# Mutational analysis of an antibody Fv modelled against a phage DNA packaging protein

The target is a phage DNA packaging protein, or possibly one domain of it: MSILDGVKAYLRVDGNQEDEVIRTLIDTAKTFILQGTGVEVKETDAQSILCMHMIVGYWYENRNAVGQGAELPFTITAQLLQLETRGE

The starting Fv, with VH and VL each numbered sequentially: VH: QVQLVQSGAEVKKPGSSVKVSCKASGGSFSDHGYHWVRQAPGQGLEWMGGIILSLDSIDYNQRFKGRVTITADESTSTAYMELSSLRSEDTAVYYCARVNNPYTLLSPLAYWGQGTLVTVSS VL: DIVMTQTPLSLSVTPGQPASISCRSSQSLLRLLGRNSLHWYLQKPGQSPQLLIYFASRRFSGVPDRFSGSGSGTDFTLKISRVEAEDVGVYYCMQSRQLPLTFGQGTKLEIK

The two are predicted to dock like this:
């Protein structure tokens, strides 16, 4: 299953009409996570995938907030903190 | 307790390769990441690359232009660094280090090996 | 690459007196969630580097409380409140904000 397919399953989106938008959100979320936590999103790292899904899901429903960390819900920022510190 | 024991000093000729080992003890080898850092005589510290075993992730400092190969052997709990096409400027002490966060290389280098002197001379 | 600049490069201190070492980065080391990816190491003569301070201000296990770190963003300071003979060596700052990991030039601390 591709990252795109996994995100579409998470969002419960059928069909391919929104694939370009969703790919953009995926790329933006991966960059955001890497710059914010130092963690690269990888298919083999379930916790990193969950964080990416949560962020993409939030931005998918809130297109005006894309790329803005200050507007993320606390539940997402708590998960990002856990992702950043989990090996410490 | 974490302990990193490196292979012994080596003398090499220009153009050859060297492979330095770093045997880890004290905890699960495959749940951690390992860095290689070198120090030329009288000089500072230079990061060479690192491996995150749990994620099968390897990153290199591009300054070495592909001359560095980092590997690990889980059955012997040993990380390796190989530097090819040796030059006199590669004379240095080579250190392995283990991160205090096994999920990213972007971490403080908490535990260090004793260092391995590699001398490159004609 | 993020350039790390230490000052001074050499420091001679009377035992019992304070010491202060500065480290400046070419880019902010501050992460989204408020942590600074800046770490301090001591390399005693003939030894491997050892971690002293991580994430700008946190003392590593076994490090005496006379060592403290402060700063944020691009400017960081390591302080030793009372220098002892065992503190002799070269101090390095290192950033882990991005790869490649980069170190400052080092600050050699001597007792006079």
């Amino acid at each position: 299953m591709s990252i795109l397919d996994g995100v579409k399953a998470y969002l419960r989106v059928d069909g391919n009409q929104e694939d370009e938008v969703i790919r953009t959100l995926i790329d933006t979320a991966k960059t955001f996570i890497l710059q914010g936590t130092g963690v690269e999103v990888k298919e083999t790292d379930a916790q990193s995938i969950l964080c990416m899904h949560m962020i993409v899901g939030y931005w998918y429903e809130n297109r005006n907030a894309v790329g803005q960390g200050a507007e993320l819900p606390f539940t997402i920022t708590a998960q990002l903190l856990q992702l950043e510190t989990r090996g410490e | 307790q974490v302990q990193l024991v490196q292979s012994g000093a080596e003398v090499k000729k220009p153009g050859s390769s060297v492979k330095v080992s770093c045997k880890a003890s004290g905890g699960s080898f495959s749940d951690h990441g390992y860095h290689w850092v070198r120090q030329a005589p009288g000089q500072g510290l230079e990061w060479m690359g690192g491996i995150i075993l749990s994620l099968d992730s390897i990153d290199y400092n591009q300054r070495f232009k592909g001359r560095v190969t980092i590997t690990a052997d889980e059955s012997t709990s040993t990380a390796y660094m190989e530097l090819s096409s040796l030059r006199s400027e590669d004379t240095a002490v080579y250190y392995c280090a283990r991160v205090n966060n096994p999920y990213t290389l972007l971490s403080p280098l908490a535990y260090w090996g004793q260092g391995t002197l590699v001398t490159v001379s004609s | 690459d993020i350039v790390m600049t230490q000052t001074p490069l050499s420091l001679s201190v009377t035992p019992g007196q304070p010491a202060s070492i500065s480290c400046r980065s070419s880019q902010s080391l501050l992460r989204l969630l408020g942590r600074n990816s800046l770490h301090w190491y001591l390399q005693k003569p003939g030894q491997s580097p050892q971690l002293l301070i991580y994430f700008a201000s946190r003392r590593f296990s076994g490090v005496p409380d006379r060592f403290s770190g402060s700063g944020s963003g691009t400017d960081f300071t390591l302080k030793i409140s009372r220098v002892e003979a065992e503190d002799v060596g070269v101090y390095y700052c290192m950033q882990s904000r991005q790869l490649p990991l980069t170190f400052g030039q080092g600050t050699k601390l001597e007792i006079k």

All structures and outcomes here express how a computational model sees the interface, and none comes from a laboratory measurement.

## 1. VL Arg31→Ser

VL Arg31→Ser ranks worse than the starting design, which serves as the first incumbent. The original arginine, in CDR-L1, lies against target Thr37 and hydrogen-bonds to its backbone. Serine is probably too short to reach the same place, although the mutant has no reliably modelled binding mode to confirm this. Arginine is kept.

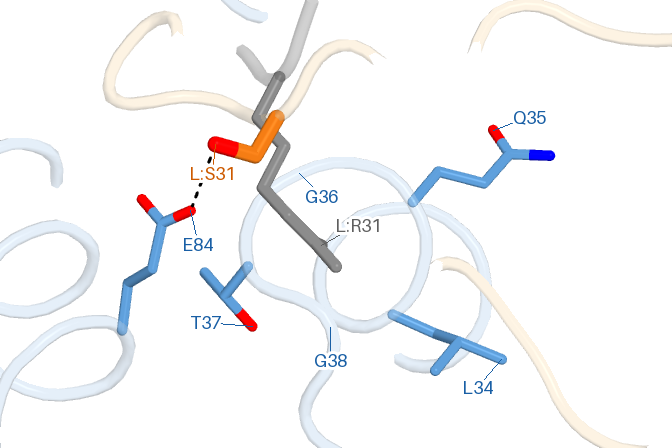
VL Arg31→Ser near target Gly36, Thr37 and Glu84, with the old side chain in gray, the new one in orange and target residues in blue. Here and below, any dashes link polar atoms that lie close in one sampled model; only those that persist from model to model count as bonds in the text.

## 2. VH Asn101→Tyr + VL Arg31→Asn

The pair VH Asn101→Tyr + VL Arg31→Asn is predicted to destabilize the complex. In the incumbent, VH Asn101 of CDR-H3 rests on target Gly87, while VL Arg31 engages target Thr37. One mutation adds a bulky ring and the other shortens a hydrogen-bond donor. The resulting pose is uncertain and the effects cannot be separated, so both are dropped without either taking the blame.

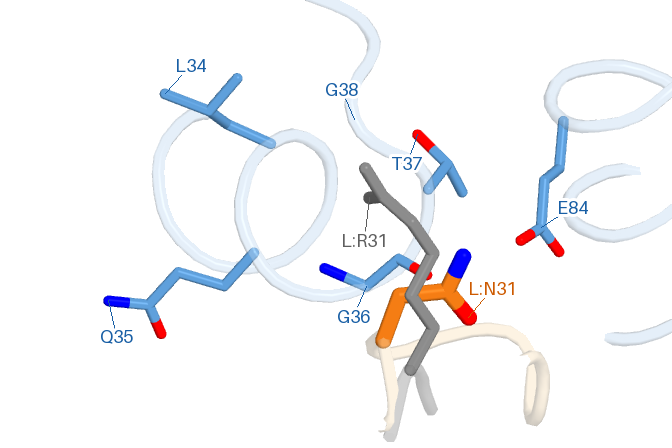
VL Arg31→Asn, overlaid on the incumbent's pose, near target Gly36, Thr37 and Glu84.

## 3. VL Arg35→Glu

VL Arg35→Glu is expected to hurt. This CDR-L1 arginine contacts target Glu84 and forms a salt bridge with target Glu88. Reversing its charge would put a carboxylate beside these acidic residues, making repulsion a likely cause, though the mutant cannot be placed with confidence. The incumbent stands.

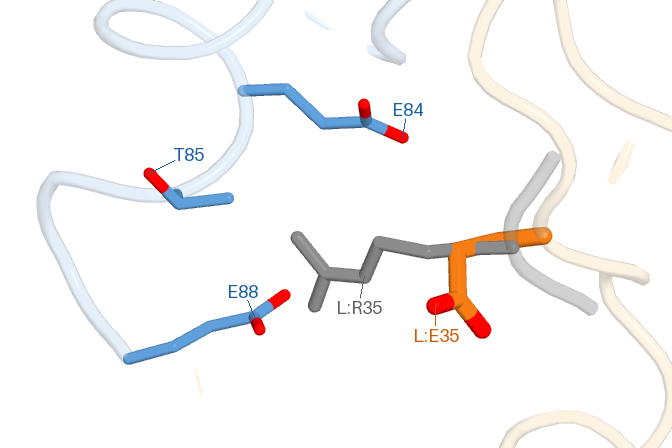
VL Arg35→Glu beside target Glu84, Thr85 and Glu88.

## 4. VH Leu106→Ile

With VH Leu106→Ile, the design ranks worse. The CDR-H3 leucine sits against target Gly38, where the absence of a side chain exposes the backbone. Isoleucine is similarly hydrophobic but branches closer to its own main chain, and may fit this surface less well. No dependable mutant structure is available to test that idea, and leucine stays.

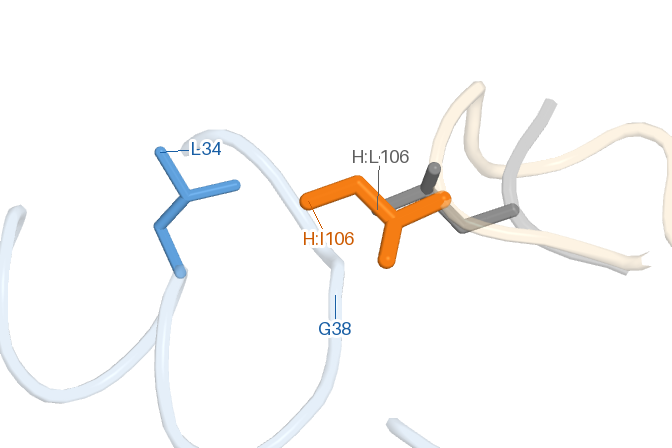
VH Leu106→Ile with target Leu34 and Gly38.

## 5. VH Thr104→His

VH Thr104→His is predicted to destabilize the complex. Threonine at this CDR-H3 position hydrogen-bonds to the backbone of target Gly38. Histidine can also form hydrogen bonds, but its larger ring would probably not reproduce the geometry of a short hydroxyl side chain. Its contacts remain unresolved, and the mutation is discarded.

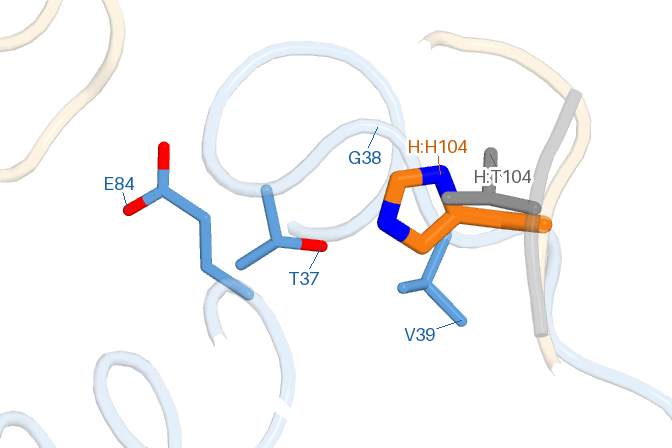
VH Thr104→His near target Thr37, Gly38 and Val39.

## 6. VH Tyr103→Asp

The design carrying VH Tyr103→Asp ranks worse than the incumbent. The CDR-H3 tyrosine lies against target Arg86 and Gly87. Aspartate might seem a natural partner for the arginine, yet no trustworthy arrangement of the complex emerges. A carboxylate here may cost more to desolvate than it recovers in interactions. The starting design remains the incumbent.

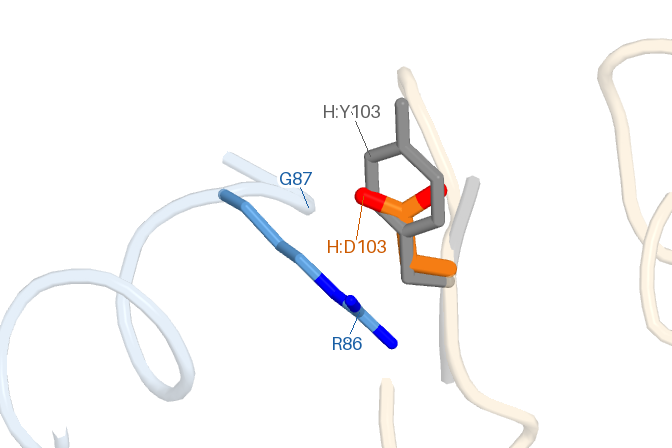
VH Tyr103→Asp beside target Arg86 and Gly87.

## 7. VH Tyr103→Gly

The design carrying VH Tyr103→Gly ranks better and becomes the incumbent. Glycine gives up the ring's packing against target Arg86 and Gly87, and only grazes target Gly38, Val39, Glu40 and Arg86.

The gains appear in its neighbours. VH Asn101 trades its contact with target Gly87 for hydrogen bonds to target Glu88 and the Arg86 backbone, and the backbone of VH Pro102 now hydrogen-bonds to Arg86. Farther away, VH Leu55 loses contact with target Asp45. Removing the side chain plausibly gives CDR-H3 the room or flexibility to settle against the target's C-terminal residues.

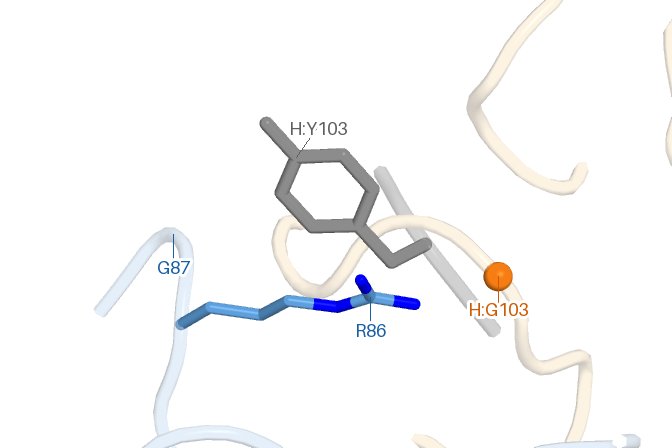
VH Tyr103→Gly beside target Arg86 and Gly87.

## 8. VH Gly103→Ser

VH Gly103→Ser is expected to hurt substantially. The glycine makes only glancing contact with the target, so there is little direct interaction to lose, yet the serine variant has no well-defined pose. Such sensitivity to a small side chain suggests that the loop relies on glycine's minimal size or its unusual range of backbone angles. Glycine is retained.

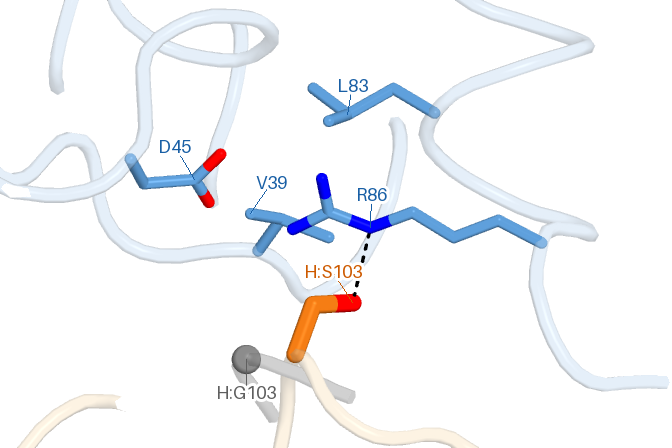
VH Gly103→Ser among target Val39, Asp45, Leu83 and Arg86.

## 9. VH Asn101→Val

VH Asn101→Val ranks far worse. In the incumbent, the asparagine hydrogen-bonds to target Glu88 and to the backbone of target Arg86. Valine is of similar size but has no polar side-chain atoms. Although the mutant's placement is uncertain, the result is consistent with these hydrogen bonds being central to the interface, and asparagine stays.

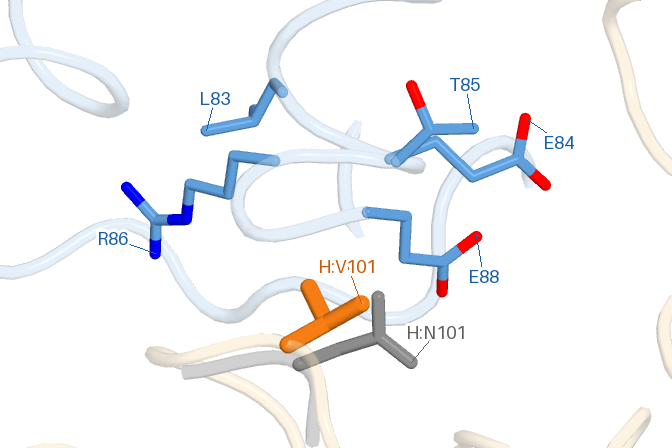
VH Asn101→Val near target Glu84, Arg86 and Glu88.

## 10. VH Leu55→Phe + VH Asn100→Met

Together, VH Leu55→Phe + VH Asn100→Met are predicted to stabilize the complex. In CDR-H2, the leucine contacts target Lys42, whereas phenylalanine spans both Lys42 and Asp45. In CDR-H3, the asparagine merely brushes target Arg86 and Gly87, whereas methionine lies against target Glu88. VL Phe55, an unchanged residue on the other chain, also gains contact with Glu88.

Both larger side chains appear to extend the contact surface, as nonpolar groups can do along the carbon portions of charged residues. This comparison does not show how the benefit is divided. Both mutations enter the incumbent.

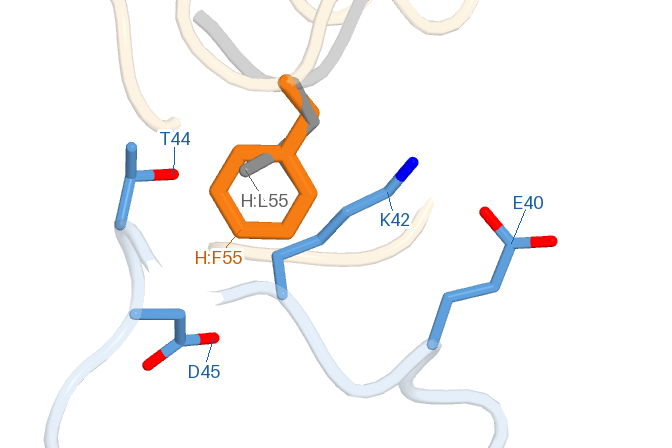
VH Leu55→Phe with target Glu40, Lys42, Thr44 and Asp45.

## 11. VH Ser54→Lys + VH Gly103→Ser

Combining VH Ser54→Lys + VH Gly103→Ser gives a design that ranks far worse. VH Ser54, in CDR-H2, only skims target Thr44, and the lysine finds no lasting partner. VH Ser103 makes more contact than glycine, resting against target Val39 and Arg86 and hydrogen-bonding to the latter.

Around it, however, VH Asn101 loses its hydrogen bonds to target Arg86 and Glu88, instead leaning on Arg86 and bonding to the backbone of target Leu83. The bond from the VH Pro102 backbone to Arg86 also disappears. Design 8 makes serine the likelier cause, though the lysine is not tested alone. Neither mutation is kept.

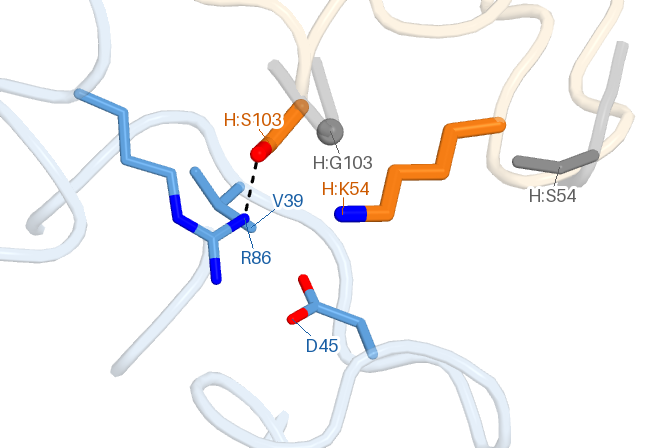
VH Ser54→Lys + VH Gly103→Ser, shown with target Val39, Asp45 and Arg86.

## 12. VH Gly103→Lys

VH Gly103→Lys is expected to hurt. Lysine lies against target Arg86, which glycine hardly touches, but the neighbouring residues rearrange as in design 11. VH Asn101 shifts its hydrogen bonding from target Arg86 and Glu88 to the Leu83 backbone, and VH Pro102 loses its backbone bond to Arg86. Since chemically different side chains accompany the same disruption, the loss of glycine itself is probably responsible. The incumbent is unchanged.

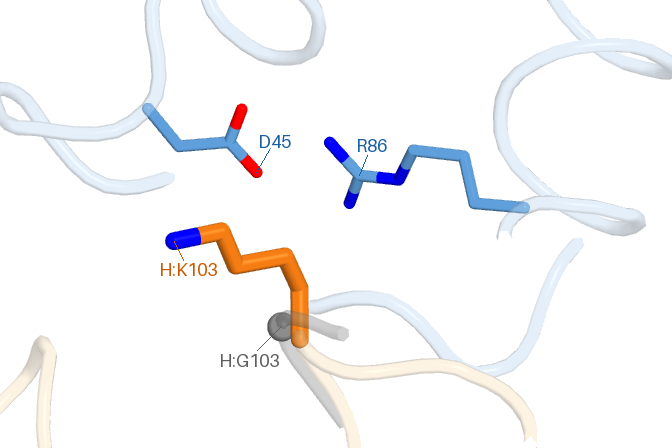
VH Gly103→Lys near target Asp45 and Arg86.

## 13. VL Arg35→Lys

VL Arg35→Lys is predicted to destabilize the complex markedly. Arginine contacts target Glu84 and Thr85 and forms the salt bridge to Glu88; lysine keeps only the Glu84 contact. VH Asn101 also loses its hydrogen bond to Glu88. Positive charge alone therefore seems insufficient. The longer reach and planar guanidinium group of arginine may hold Glu88 where CDR-H3 can also engage it. Arginine is retained.

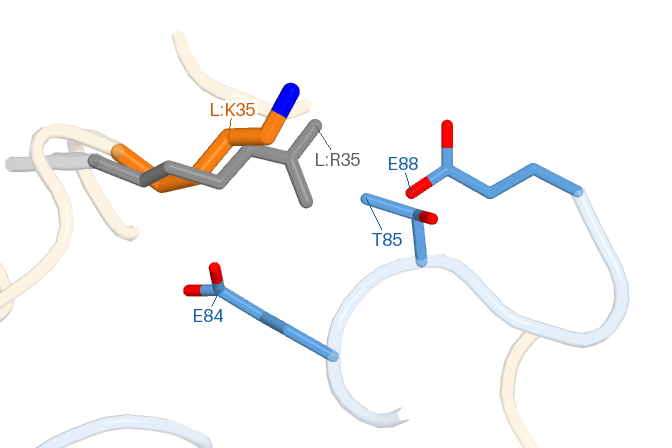
VL Arg35→Lys beside target Glu84, Thr85 and Glu88.

## 14. VH Met100→Ala

With VH Met100→Ala, the design ranks worse. The methionine's contact with target Glu88 is lost, leaving alanine just within reach of target Gly87, and VL Phe55 also parts from Glu88. This supports a contribution from methionine in design 10, probably through the length needed to help enclose the glutamate, but says nothing about VH Phe55. Methionine stays.

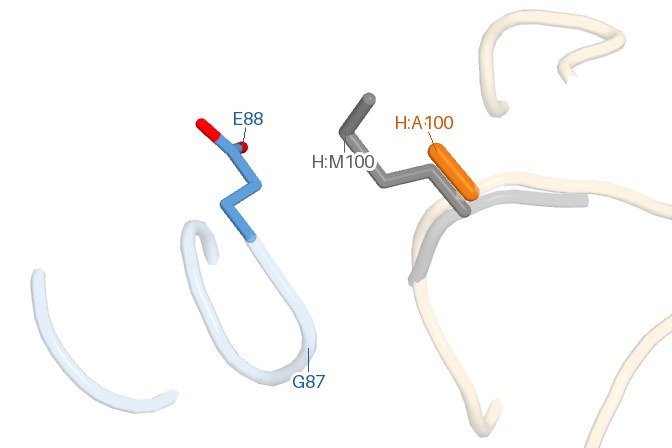
VH Met100→Ala with target Gly87 and Glu88.

## 15. VH Pro102→Lys

VH Pro102→Lys is expected to help. Proline rests against target Arg86 and hydrogen-bonds to it through its own backbone. Lysine keeps that bond and, in place of the packing, adds a main-chain hydrogen bond with the Arg86 backbone. Proline has no amide hydrogen and restricts the chain, so the benefit may come from its removal more than from the new charge.

Elsewhere, VL Leu32 gains a main-chain hydrogen bond with target Gln35 and leaves target Gly36. VH Phe55 loses contact with target Lys42, as does VL Arg35 with target Thr85. This design becomes the incumbent.

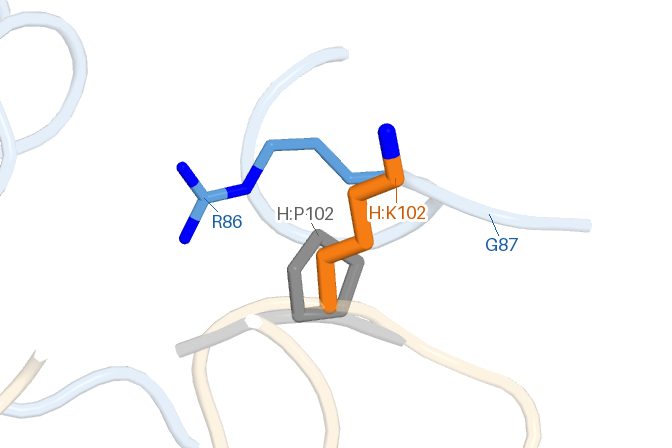
VH Pro102→Lys beside target Arg86 and Gly87.

## 16. VH Gly103→Lys

On the new incumbent, VH Gly103→Lys ranks far worse. Where glycine lightly touches target Val39 and Arg86, lysine presses against Arg86 and Gly87, and VH Lys102 gains a main-chain bond with Gly87. VH Asn101, however, exchanges its hydrogen bonds to target Arg86 and Glu88 for simple contact with Gly87 and Glu88, and VH Met100 leaves Glu88. The added contacts again seem a poor substitute for those that glycine permits, and the mutation is rejected.

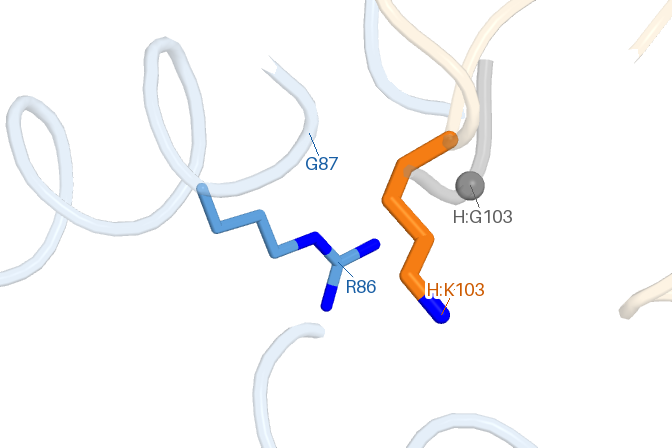
VH Gly103→Lys with target Arg86 and Gly87.

## 17. VL Leu32→Pro

VL Leu32→Pro is predicted to destabilize the complex strongly. The CDR-L1 leucine lies against Phe32 and Gln35 in a target helix and shares a main-chain hydrogen bond with Gln35. Proline touches target Gln35 and Gly36 but loses both that bond and the Phe32 contact. Its missing amide hydrogen and shorter reach would account for these losses. Leucine is kept.

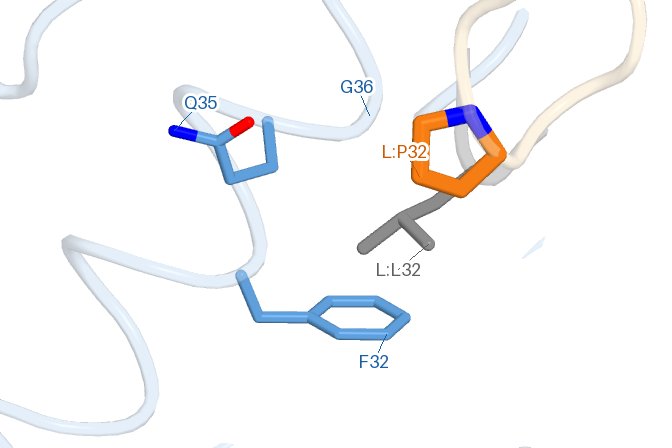
VL Leu32→Pro against target Phe32, Gln35 and Gly36.

## 18. VL Arg31→His + VL Leu32→Asp

VL Arg31→His + VL Leu32→Asp is expected to hurt severely. In the incumbent, VL Arg31 contacts target Gly36 and Thr37, hydrogen-bonds to the Thr37 backbone and forms a salt bridge with target Glu84, while VL Leu32 covers target Phe32 and Gln35. Histidine is shorter and mostly neutral, and aspartate would bring charge to an aromatic surface. Either could be responsible, and the model offers no reliable pose to distinguish them. Neither is adopted.

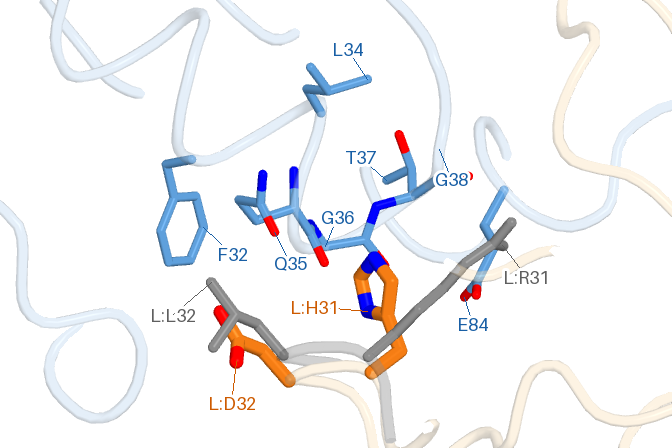
VL Arg31→His + VL Leu32→Asp, overlaid on the incumbent's pose, near target Phe32, Gln35, Thr37 and Glu84.

## Final design and predicted preferences

Design 15 is the best overall, carrying VH Leu55→Phe + VH Asn100→Met + VH Pro102→Lys + VH Tyr103→Gly with VL unchanged. It ranks far better than the starting design, and its interface is predicted with confidence.

Final sequence: VH: QVQLVQSGAEVKKPGSSVKVSCKASGGSFSDHGYHWVRQAPGQGLEWMGGIILSFDSIDYNQRFKGRVTITADESTSTAYMELSSLRSEDTAVYYCARVMNKGTLLSPLAYWGQGTLVTVSS VL: DIVMTQTPLSLSVTPGQPASISCRSSQSLLRLLGRNSLHWYLQKPGQSPQLLIYFASRRFSGVPDRFSGSGSGTDFTLKISRVEAEDVGVYYCMQSRQLPLTFGQGTKLEIK

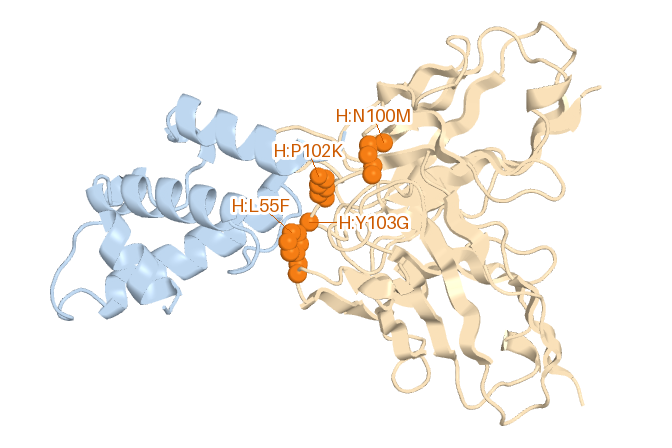
The whole final complex, with the target in pale blue, the binder in pale orange and side chains that differ from the start as orange spheres.

The predictions favor a binder that grips the target's C-terminal stretch, Glu84 to Glu88, with both chains. Target Glu88 is best met by arginine at VL 35, a hydrogen-bonding asparagine at VH 101 and a long nonpolar side chain such as methionine at VH 100. In the final model, VH Asn101 also bonds to the backbones of target Glu84 and Arg86. This arrangement fares best with glycine at VH 103 and a backbone at VH 102 that is free to pair with target Arg86, as lysine's is.

Along target Phe32 to Val39, the predictions favor arginine at VL 31, a hydrophobic leucine at VL 32, a small hydroxyl-bearing threonine at VH 104 and leucine at VH 106. VH Phe55 rests on target Thr44 and Asp45, although its separate value is unknown. VL Leu33, against target Gly36, Leu80 and Leu81, and VL Arg97, bonded to target Gln35, are never varied.

The predictions disfavor replacing glycine at VH 103, even with a residue that adds contacts of its own, and placing proline where the main chain can hydrogen-bond to the target. They also disfavor giving up either of these CDR-L1 arginines, and even the conservative mutations VL Arg35→Lys and VH Leu106→Ile are expected to hurt.